Biochemist: The target is a Radical SAM core domain-containing protein from Tetrapoda: RNPKILVECLTPDFRGDLKAVEKVARSGLDVYAHNVETVPELQRKVRDPRANFDQSLRVLKHAKEVHPDVISKTSIMLGLGENDEQVYATMKALREADVDCLTLGQYMQPTKRLLKVEEYITPEKFKYWEKIGNELGFHYTASGPLV

The starting design is a 72-residue minibinder: VKKEIIRIELREYRDEEDLEELIRVVRIIVKLREKIRKARSPRRSRRALRRLIRILKKLSSGNIRPRYEDLQ

Folding the sequences together gives this model.
């Protein structure tokens, strides 16, 4: 029996080096994953100071441009202080960058010294975002606390 | 049909040599995935898979962090 095996690479933003992105996207992997983690308004609070939202979008879009058959994937953590308008705008920006797959999960504090959970997202709200993601055209939207 | 996913976390590279090594390793993993897909018998498929798992374990401390949870 020959199982179907996919290769997914979770990538850094490579400091915006699009040549590095191209080499990885063309390496034969099936899924180019890069997590934007949160909405643009919370990037500095949540991510390393050298990360930024626009750079992450450029990386994800470029991977698809240079290898159209690759599946692009990102993830967002909810409950860090974002509002619904920010989440929706983020999802639209991801689709404009041709990101295929999105996960929305619940931020859980890993240790006491890291960011506190600002909001626990209800199951109903996760279902709402899943519906919105599907309407926006993501091939796959996984939305829930255990994604 | 059962799907398995090899998940690899790639770290930021420091220089061109580091990037080329990162790419080389990804290509090896892809080639082994192809050997598993093309194997003409379950025995050949399991042998290729065992080799892939050994390589992934060897890489766990470097710029590439494999995740194995979907290979079983």
């Amino acid at each position: 029996r020959n199982p179907k095996i996919l290769v997914e690479c979770l990538t850094p933003d490579f400091r915006g080096d699009l040549k590095a992105v191209e080499k990885v996207a063309r390496s034969g992997l099936d899924v180019y994953a890069h997590n934007v983690e949160t909405v643009p308004e919370l990037q500095r609070k949540v991510r390393d100071p050298r990360a930024n939202f626009d750079q992450s979008l450029r990386v994800l879009k470029h991977a698809k441009e240079v290898h159209p058959d690759v599946i692009s994937k990102t993830s967002i953590m909810l409950g860090l202080g974002e509002n619904d308008e920010q989440v929706y705008a983020t999802m639209k920006a991801l689709r404009e960058a041709d990101v295929d797959c999105l996960t929305l999960g619940q931020y859980m504090q890993p240790t006491k010294r890291l960011l506190k959970v600002e909001e626990y997202i209800t199951p109903e709200k996760f279902k709402y975002w899943e519906k919105i993601g599907n309407e926006l055209g993501f091939h796959y939207t996984a939305s829930g606390p255990l994604v | 049909v059962k799907k398995e996913i090899i998940r690899i976390e790639l770290r930021e590279y420091r220089d061109e040599e580091d990037l080329e090594e990162l790419i080389r390793v990804v290509r090896i993993i892809v080639k082994l995935r192809e050997k598993i897909r093309k194997a003409r018998s379950p025995r050949r498929s399991r042998r290729a898979l065992r080799r892939l798992i050994r390589i992934l374990k060897k890489l766990s401390s470097g710029n590439i962090r494999p995740r194995y949870e979907d290979l079983q």

Where do they meet?

Structural biologist: The binder's first strand pairs with the target's edge strand, from Lys4 to Leu10. Its first helix covers target Ile5, Val7, Cys9, Ala20 and Val24, with salt bridges to Lys23 and Asp30, while the connecting loop reaches target Phe14. None of these binders has been made or tested, so structures and outcomes alike are predictions.

Biochemist: What do E9M, R11I and V30P do to the starting design?

Structural biologist: Predicted binding is reduced. Met9 still touches target Leu10, but Ile11 loses a marginal contact, and Pro30 gives up valine's contact with target Gly28. Proline may distort the helix, though its effect isn't isolated.

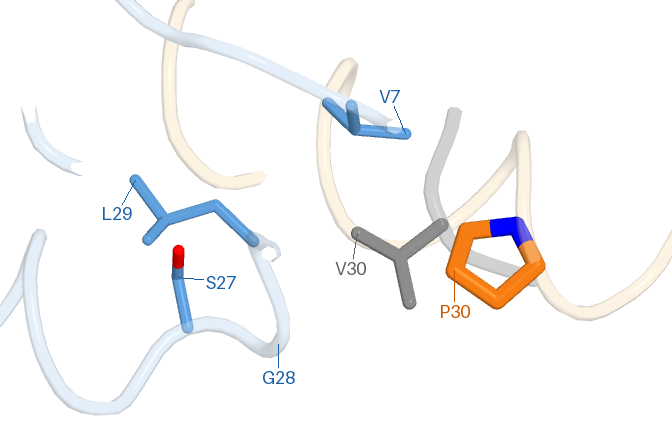
V30P near target Ser27 and Gly28, with the old side chain gray, the new one orange and target residues blue. Only one of the repeated predictions is pictured each time, with dashes for its possible hydrogen bonds; the description keeps to bonds found in a majority of the models.

Biochemist: And E12D with A39E?

Structural biologist: Predicted binding is essentially unchanged. The shorter Asp12 trades contact with target Pro12 and a hydrogen bond to Phe14 for a salt bridge with Arg15. Glu39 keeps the backbone hydrogen bond to target Asn2.

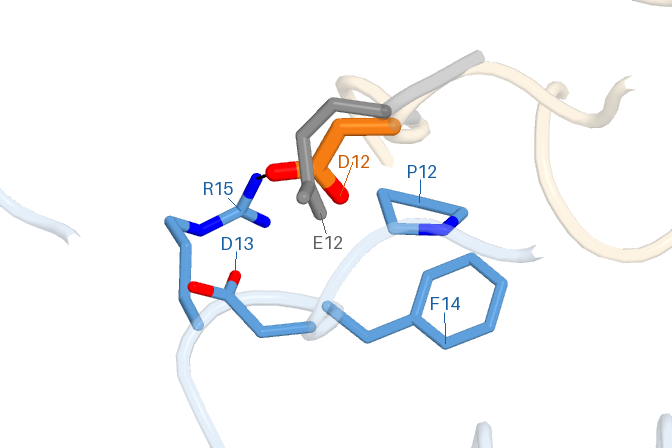
E12D beside target Pro12, Asp13, Phe14 and Arg15.

Biochemist: What about L19F and S45R?

Structural biologist: That variant comes out ahead in the prediction and becomes the running best. Leu19 touched only target Ala20, whereas the larger phenylalanine also reaches Lys23 and Val24. In the second helix, Arg45 hydrogen-bonds to target Asn2 and touches Pro3, where serine had no steady contact. Either change could explain the gain.

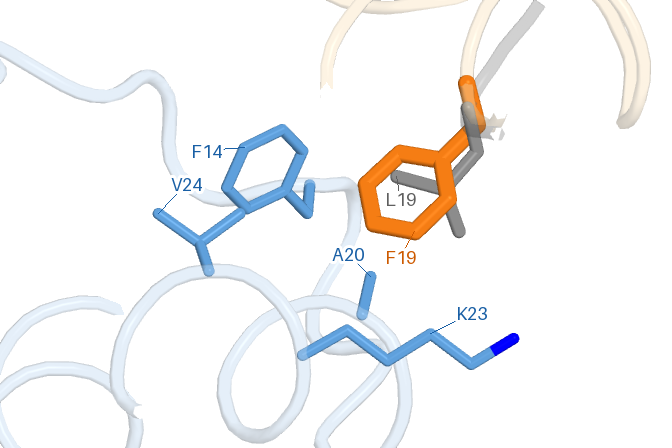
L19F with target Ala20, Lys23 and Val24.

Biochemist: Keeping those, what if we add E9A and I29E?

Structural biologist: The pair is expected to reduce affinity greatly. Ala9 still touches target Leu10, and Glu29 still meets target Val7, but a charge against that nonpolar side chain is probably costly.

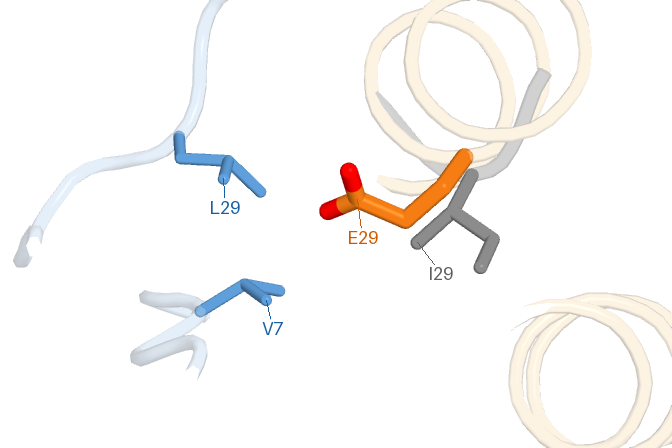
I29E near target Val7 and Leu29.

Biochemist: How do L10K and E12D fare?

Structural biologist: They come out behind in the prediction. Binder Leu10 touched target Cys9 and paired with the target's backbone; lysine does neither. Asp12 also loses hold of the target's Phe14 loop, suggesting that the binder's loop shifts.

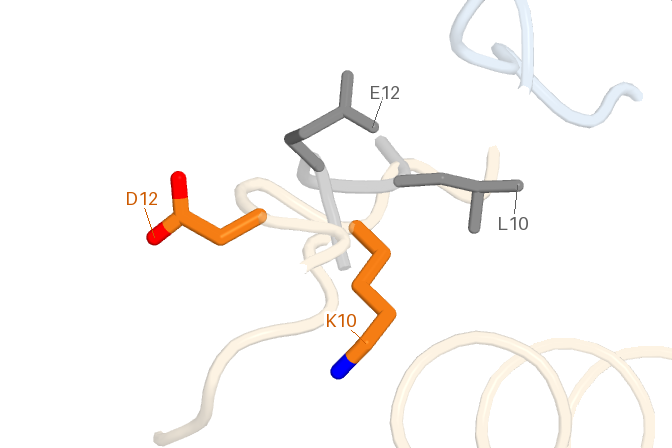
E12D and L10K, with the old binder laid onto the new pose.

Biochemist: And E4I with E12Q?

Structural biologist: The prediction stays about level. Ile4 preserves the backbone bonds to target Lys4 and Leu6 and adds contact with Pro3, while Gln12 lets go of the target loop. Neither is carried forward here.

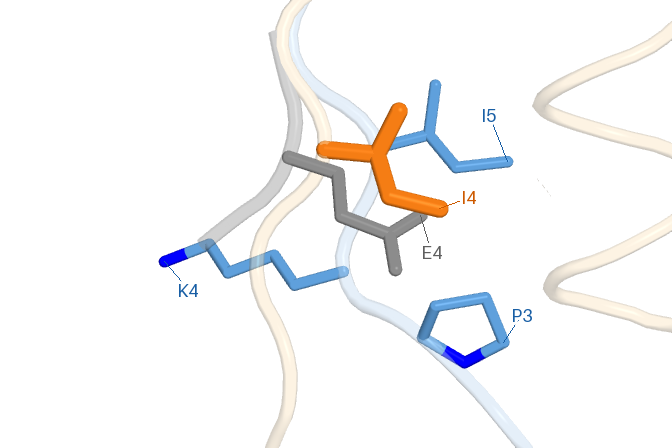
E4I beside target Pro3, Lys4 and Ile5.

Biochemist: What happens with I8H, Y13W and V30L?

Structural biologist: Predicted binding is sharply reduced, and the binder can't be placed reliably. Previously, Ile8 lay against target Cys9, Tyr13 against Phe14 and Ala20, and Val30 against Gly28. Added polarity or bulk may disrupt these fits, but there are no new contacts to judge by.

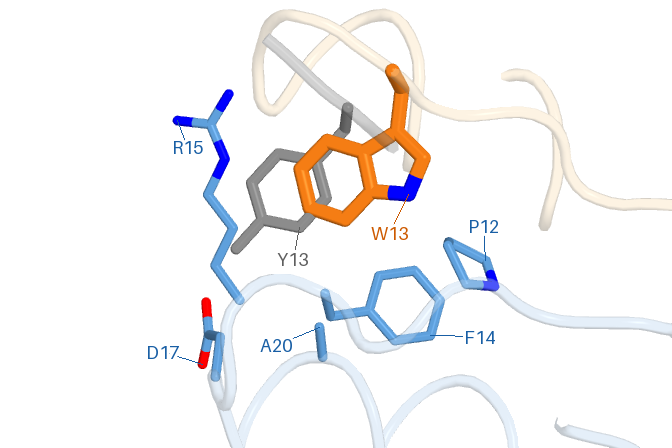
Y13W with target Phe14, Asp17 and Ala20.

Biochemist: What about E12Y and R33W?

Structural biologist: This variant falls far behind in the prediction. Arg33 formed a salt bridge with target Asp30 and hydrogen bonds to the backbone of Ile5 and Gly28. Tryptophan merely rests on target Ile5, and Tyr12 loses the loop contacts. Losing arginine's polar network is a plausible cause.

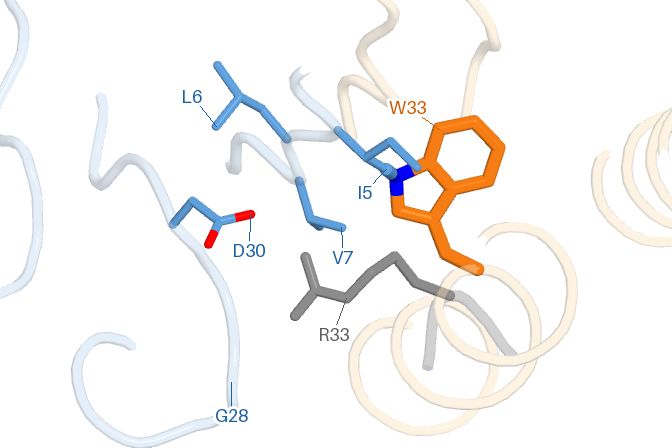
R33W near target Ile5, Gly28 and Asp30.

Biochemist: And E4A, Y13F and F19I?

Structural biologist: Predicted binding is about unchanged. Ala4 keeps the strand pairing. Phe13 lacks tyrosine's hydrogen bond to target Asp17 but stays against Phe14, and Ile19 exchanges target Val24 for Phe14. The nonpolar surface seems to remain covered.

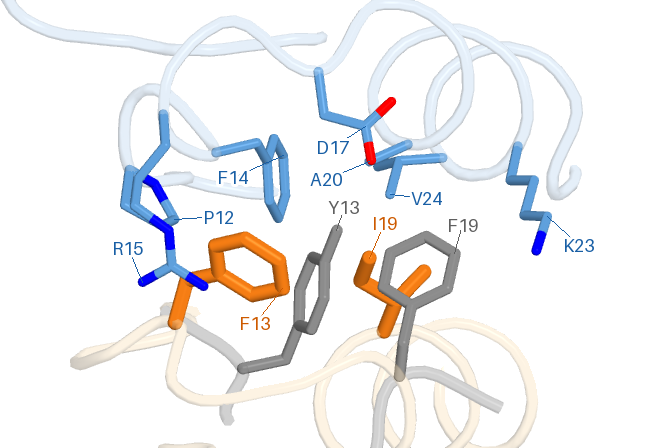
Y13F and F19I with target Phe14, Asp17, Ala20 and Val24.

Biochemist: How about E4D, Y13F and A39Y?

Structural biologist: Together they are expected to reduce affinity. Asp4 loses the backbone bond to target Lys4, Phe13 retains only target Phe14, and Tyr39 loses the bond to target Asn2. Aspartate generally suits strands poorly, so the pairing may fray.

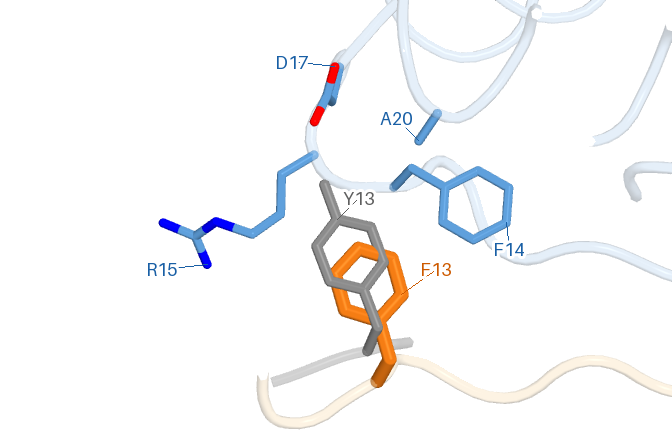
Y13F beside target Phe14, Arg15 and Asp17.

Biochemist: What do I6V and R11E do?

Structural biologist: They leave predicted binding much the same. Valine, branched like isoleucine, keeps the contact with target Ile5 and the backbone bonds to Leu6 and Glu8. Binder position 11 only grazes the target with either charge.

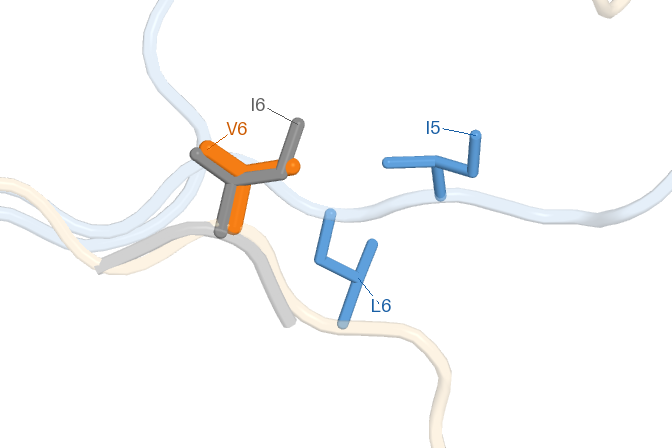
I6V beside target Ile5 and Leu6.

Biochemist: And I6K, L10P and R11L?

Structural biologist: Predicted binding drops steeply, with no dependable placement of the binder. Proline lacks the amide hydrogen used in backbone pairing, and Lys6 would bring charge beside target Ile5, so either might unseat the strand.

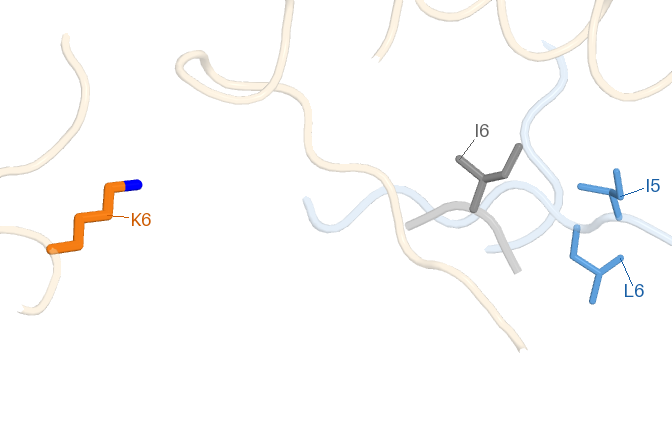
I6K near target Ile5 and Leu6, with the variant laid onto the earlier design's pose.

Biochemist: What about E4W, R11I and R33L?

Structural biologist: A large loss of affinity is expected. Trp4 keeps its backbone bonds and touches target Pro3 and Ile5, while Ile11 makes no steady contact. Leu33 touches target Ile5 but cannot replace arginine's hydrogen bonds or bridge to Asp30, which again points to position 33.

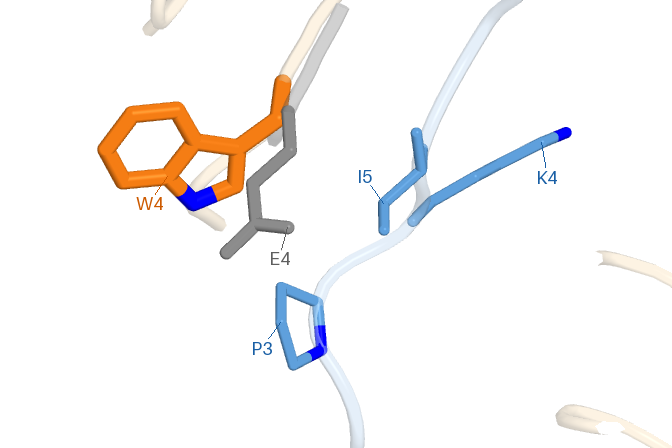
E4W with target Pro3, Lys4 and Ile5.

Biochemist: How do V1D, I6V and E12Q fare?

Structural biologist: Predicted binding is improved, making this the running best. Position 1 has no steady contact before or after. Val6 keeps its backbone bonds but leaves target Ile5, and Gln12 releases the target loop, ending a close approach to the like-charged Asp13. Binder Leu10 gains target Val24, and Arg11 gains target Leu10 and Thr11. The loop may settle better, but I6V and E12Q each appeared in level variants, so the contacts don't identify a cause.

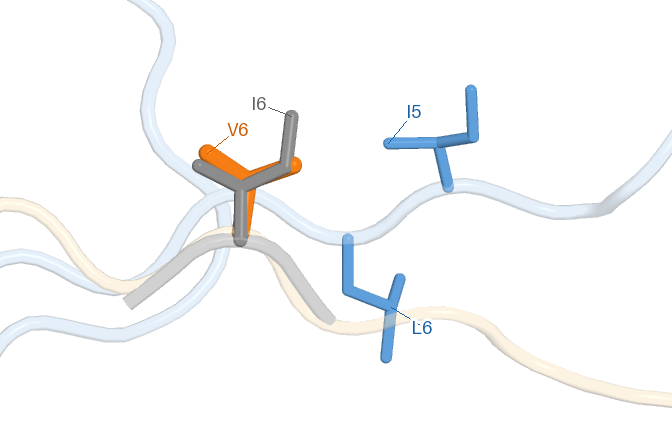
I6V next to target Ile5 and Leu6.

Biochemist: From that design, what do R7L and Y13E do?

Structural biologist: They reduce predicted binding. Leu7 still touches target Glu8 but loses the salt bridge, and Glu13 puts a charge against target Phe14 in place of an aromatic ring. Both may contribute.

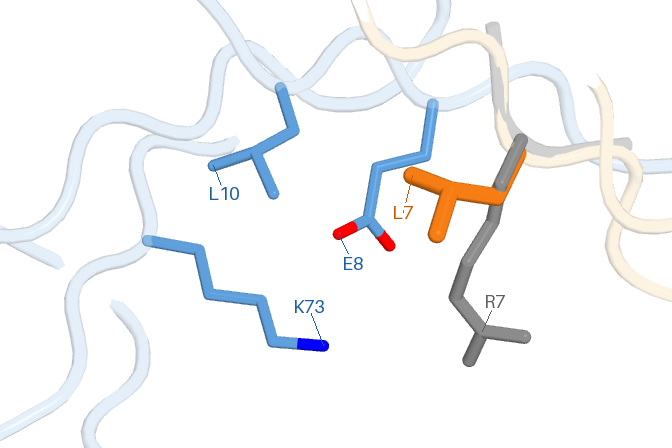
R7L near target Glu8, Leu10 and Lys73.

Biochemist: And E16Y, R33E and R45K?

Structural biologist: That variant comes out behind in the prediction. Tyr16 loses the salt bridge to target Lys23, Glu33 loses the one to Asp30, and Lys45 no longer holds Asn2. These losses can't be separated.

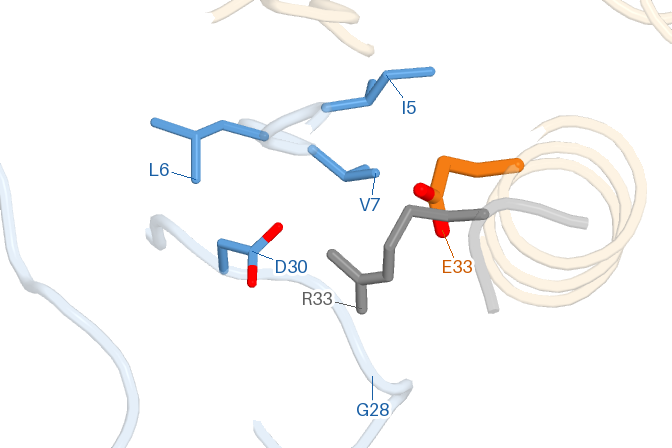
R33E with target Ile5, Val7 and Asp30.

Biochemist: What about E4D, R33Q and R37E?

Structural biologist: Predicted binding is greatly reduced. Gln33 keeps the hydrogen bond to target Ile5 but lacks the charge to pair with Asp30. Asp4 again loses its bond to target Lys4, while position 37 stays peripheral. This end of the interface probably loosens.

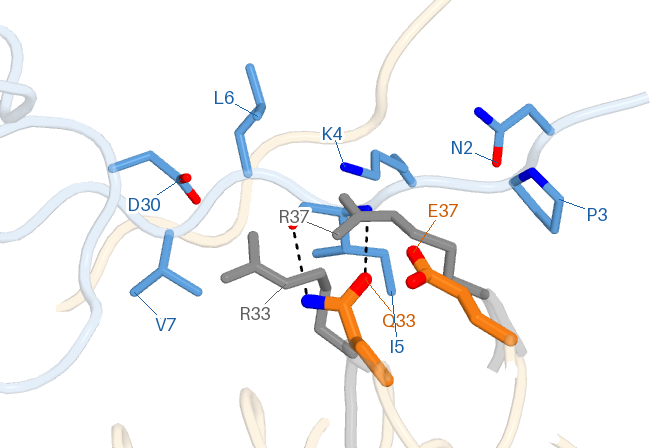
R33Q and R37E near target Asn2, Lys4, Ile5 and Asp30.

Biochemist: And L10K, E16F and R45K?

Structural biologist: They fall far behind in the prediction, leaving the binder's position uncertain. Leu10 sat against target Cys9, Thr11 and Val24, a largely nonpolar patch that probably disfavors lysine. Glu16's bridge to target Lys23 is also removed, and Arg45's bond to Asn2 is at risk.

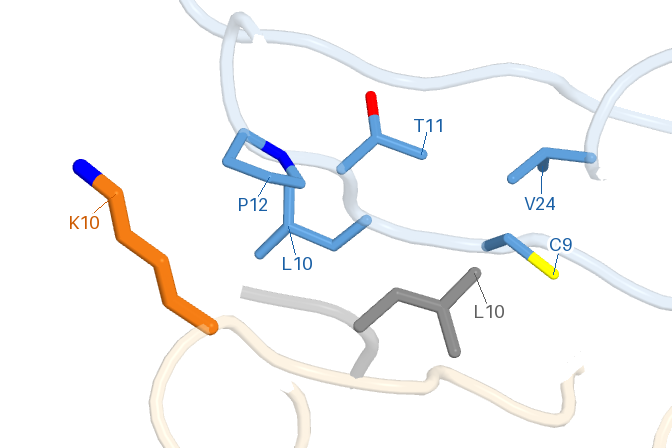
L10K near target Cys9, Thr11 and Val24, with the variant laid onto the earlier design's pose.

Biochemist: What happens with I8L and F19L?

Structural biologist: Predicted binding hardly moves. Leu8 preserves the strand pairing and contact with target Cys9. Leu19 keeps target Phe14 and Ala20 but loses Lys23 and Val24, suggesting that the ring isn't essential here.

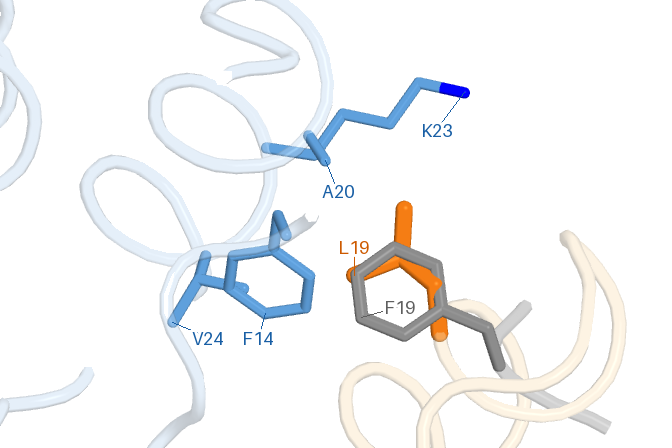
F19L with target Phe14, Ala20, Lys23 and Val24.

Biochemist: Which design is best overall?

Structural biologist: The predictions favor the one carrying V1D, I6V, E12Q, L19F and S45R: DKKEIVRIELRQYRDEEDFEELIRVVRIIVKLREKIRKARSPRRRRRALRRLIRILKKLSSGNIRPRYEDLQ

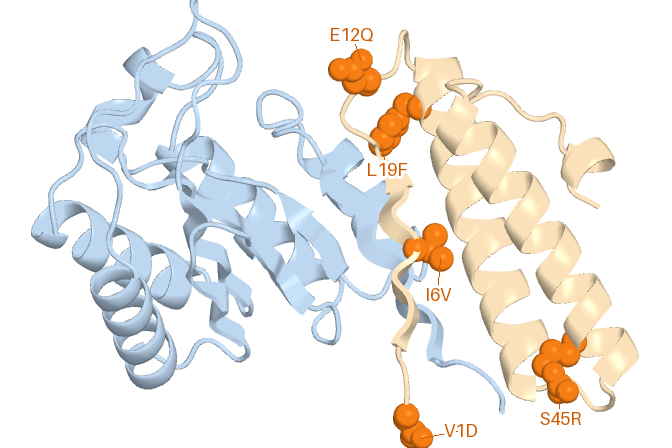
The final complex, with the target pale blue, the binder pale orange and side chains that differ from the start as orange spheres.

Biochemist: So what does this target want from a binder?

Structural biologist: The predictions favor backbone pairing through binder positions 4, 6, 8 and 10, with nonpolar side chains at the latter three. Hydrophobic residues at 19, 23 and 26 cover the surface around target Val24 and Cys9, and an aromatic at 13 suits target Phe14. Around them, Arg7 pairs with target Glu8, Glu16 and Glu20 with Lys23, and Arg45 with Asn2. Arg33, facing target Asp30, looks especially valuable: every variant replacing it falls behind, though always alongside other changes.

Binder positions 11 and 12 are more forgiving. The predictions argue against lysine at 6 or 10, glutamate at 29, aspartate at 4 and proline at 10 or 30, with each of these warnings inferred from combined changes.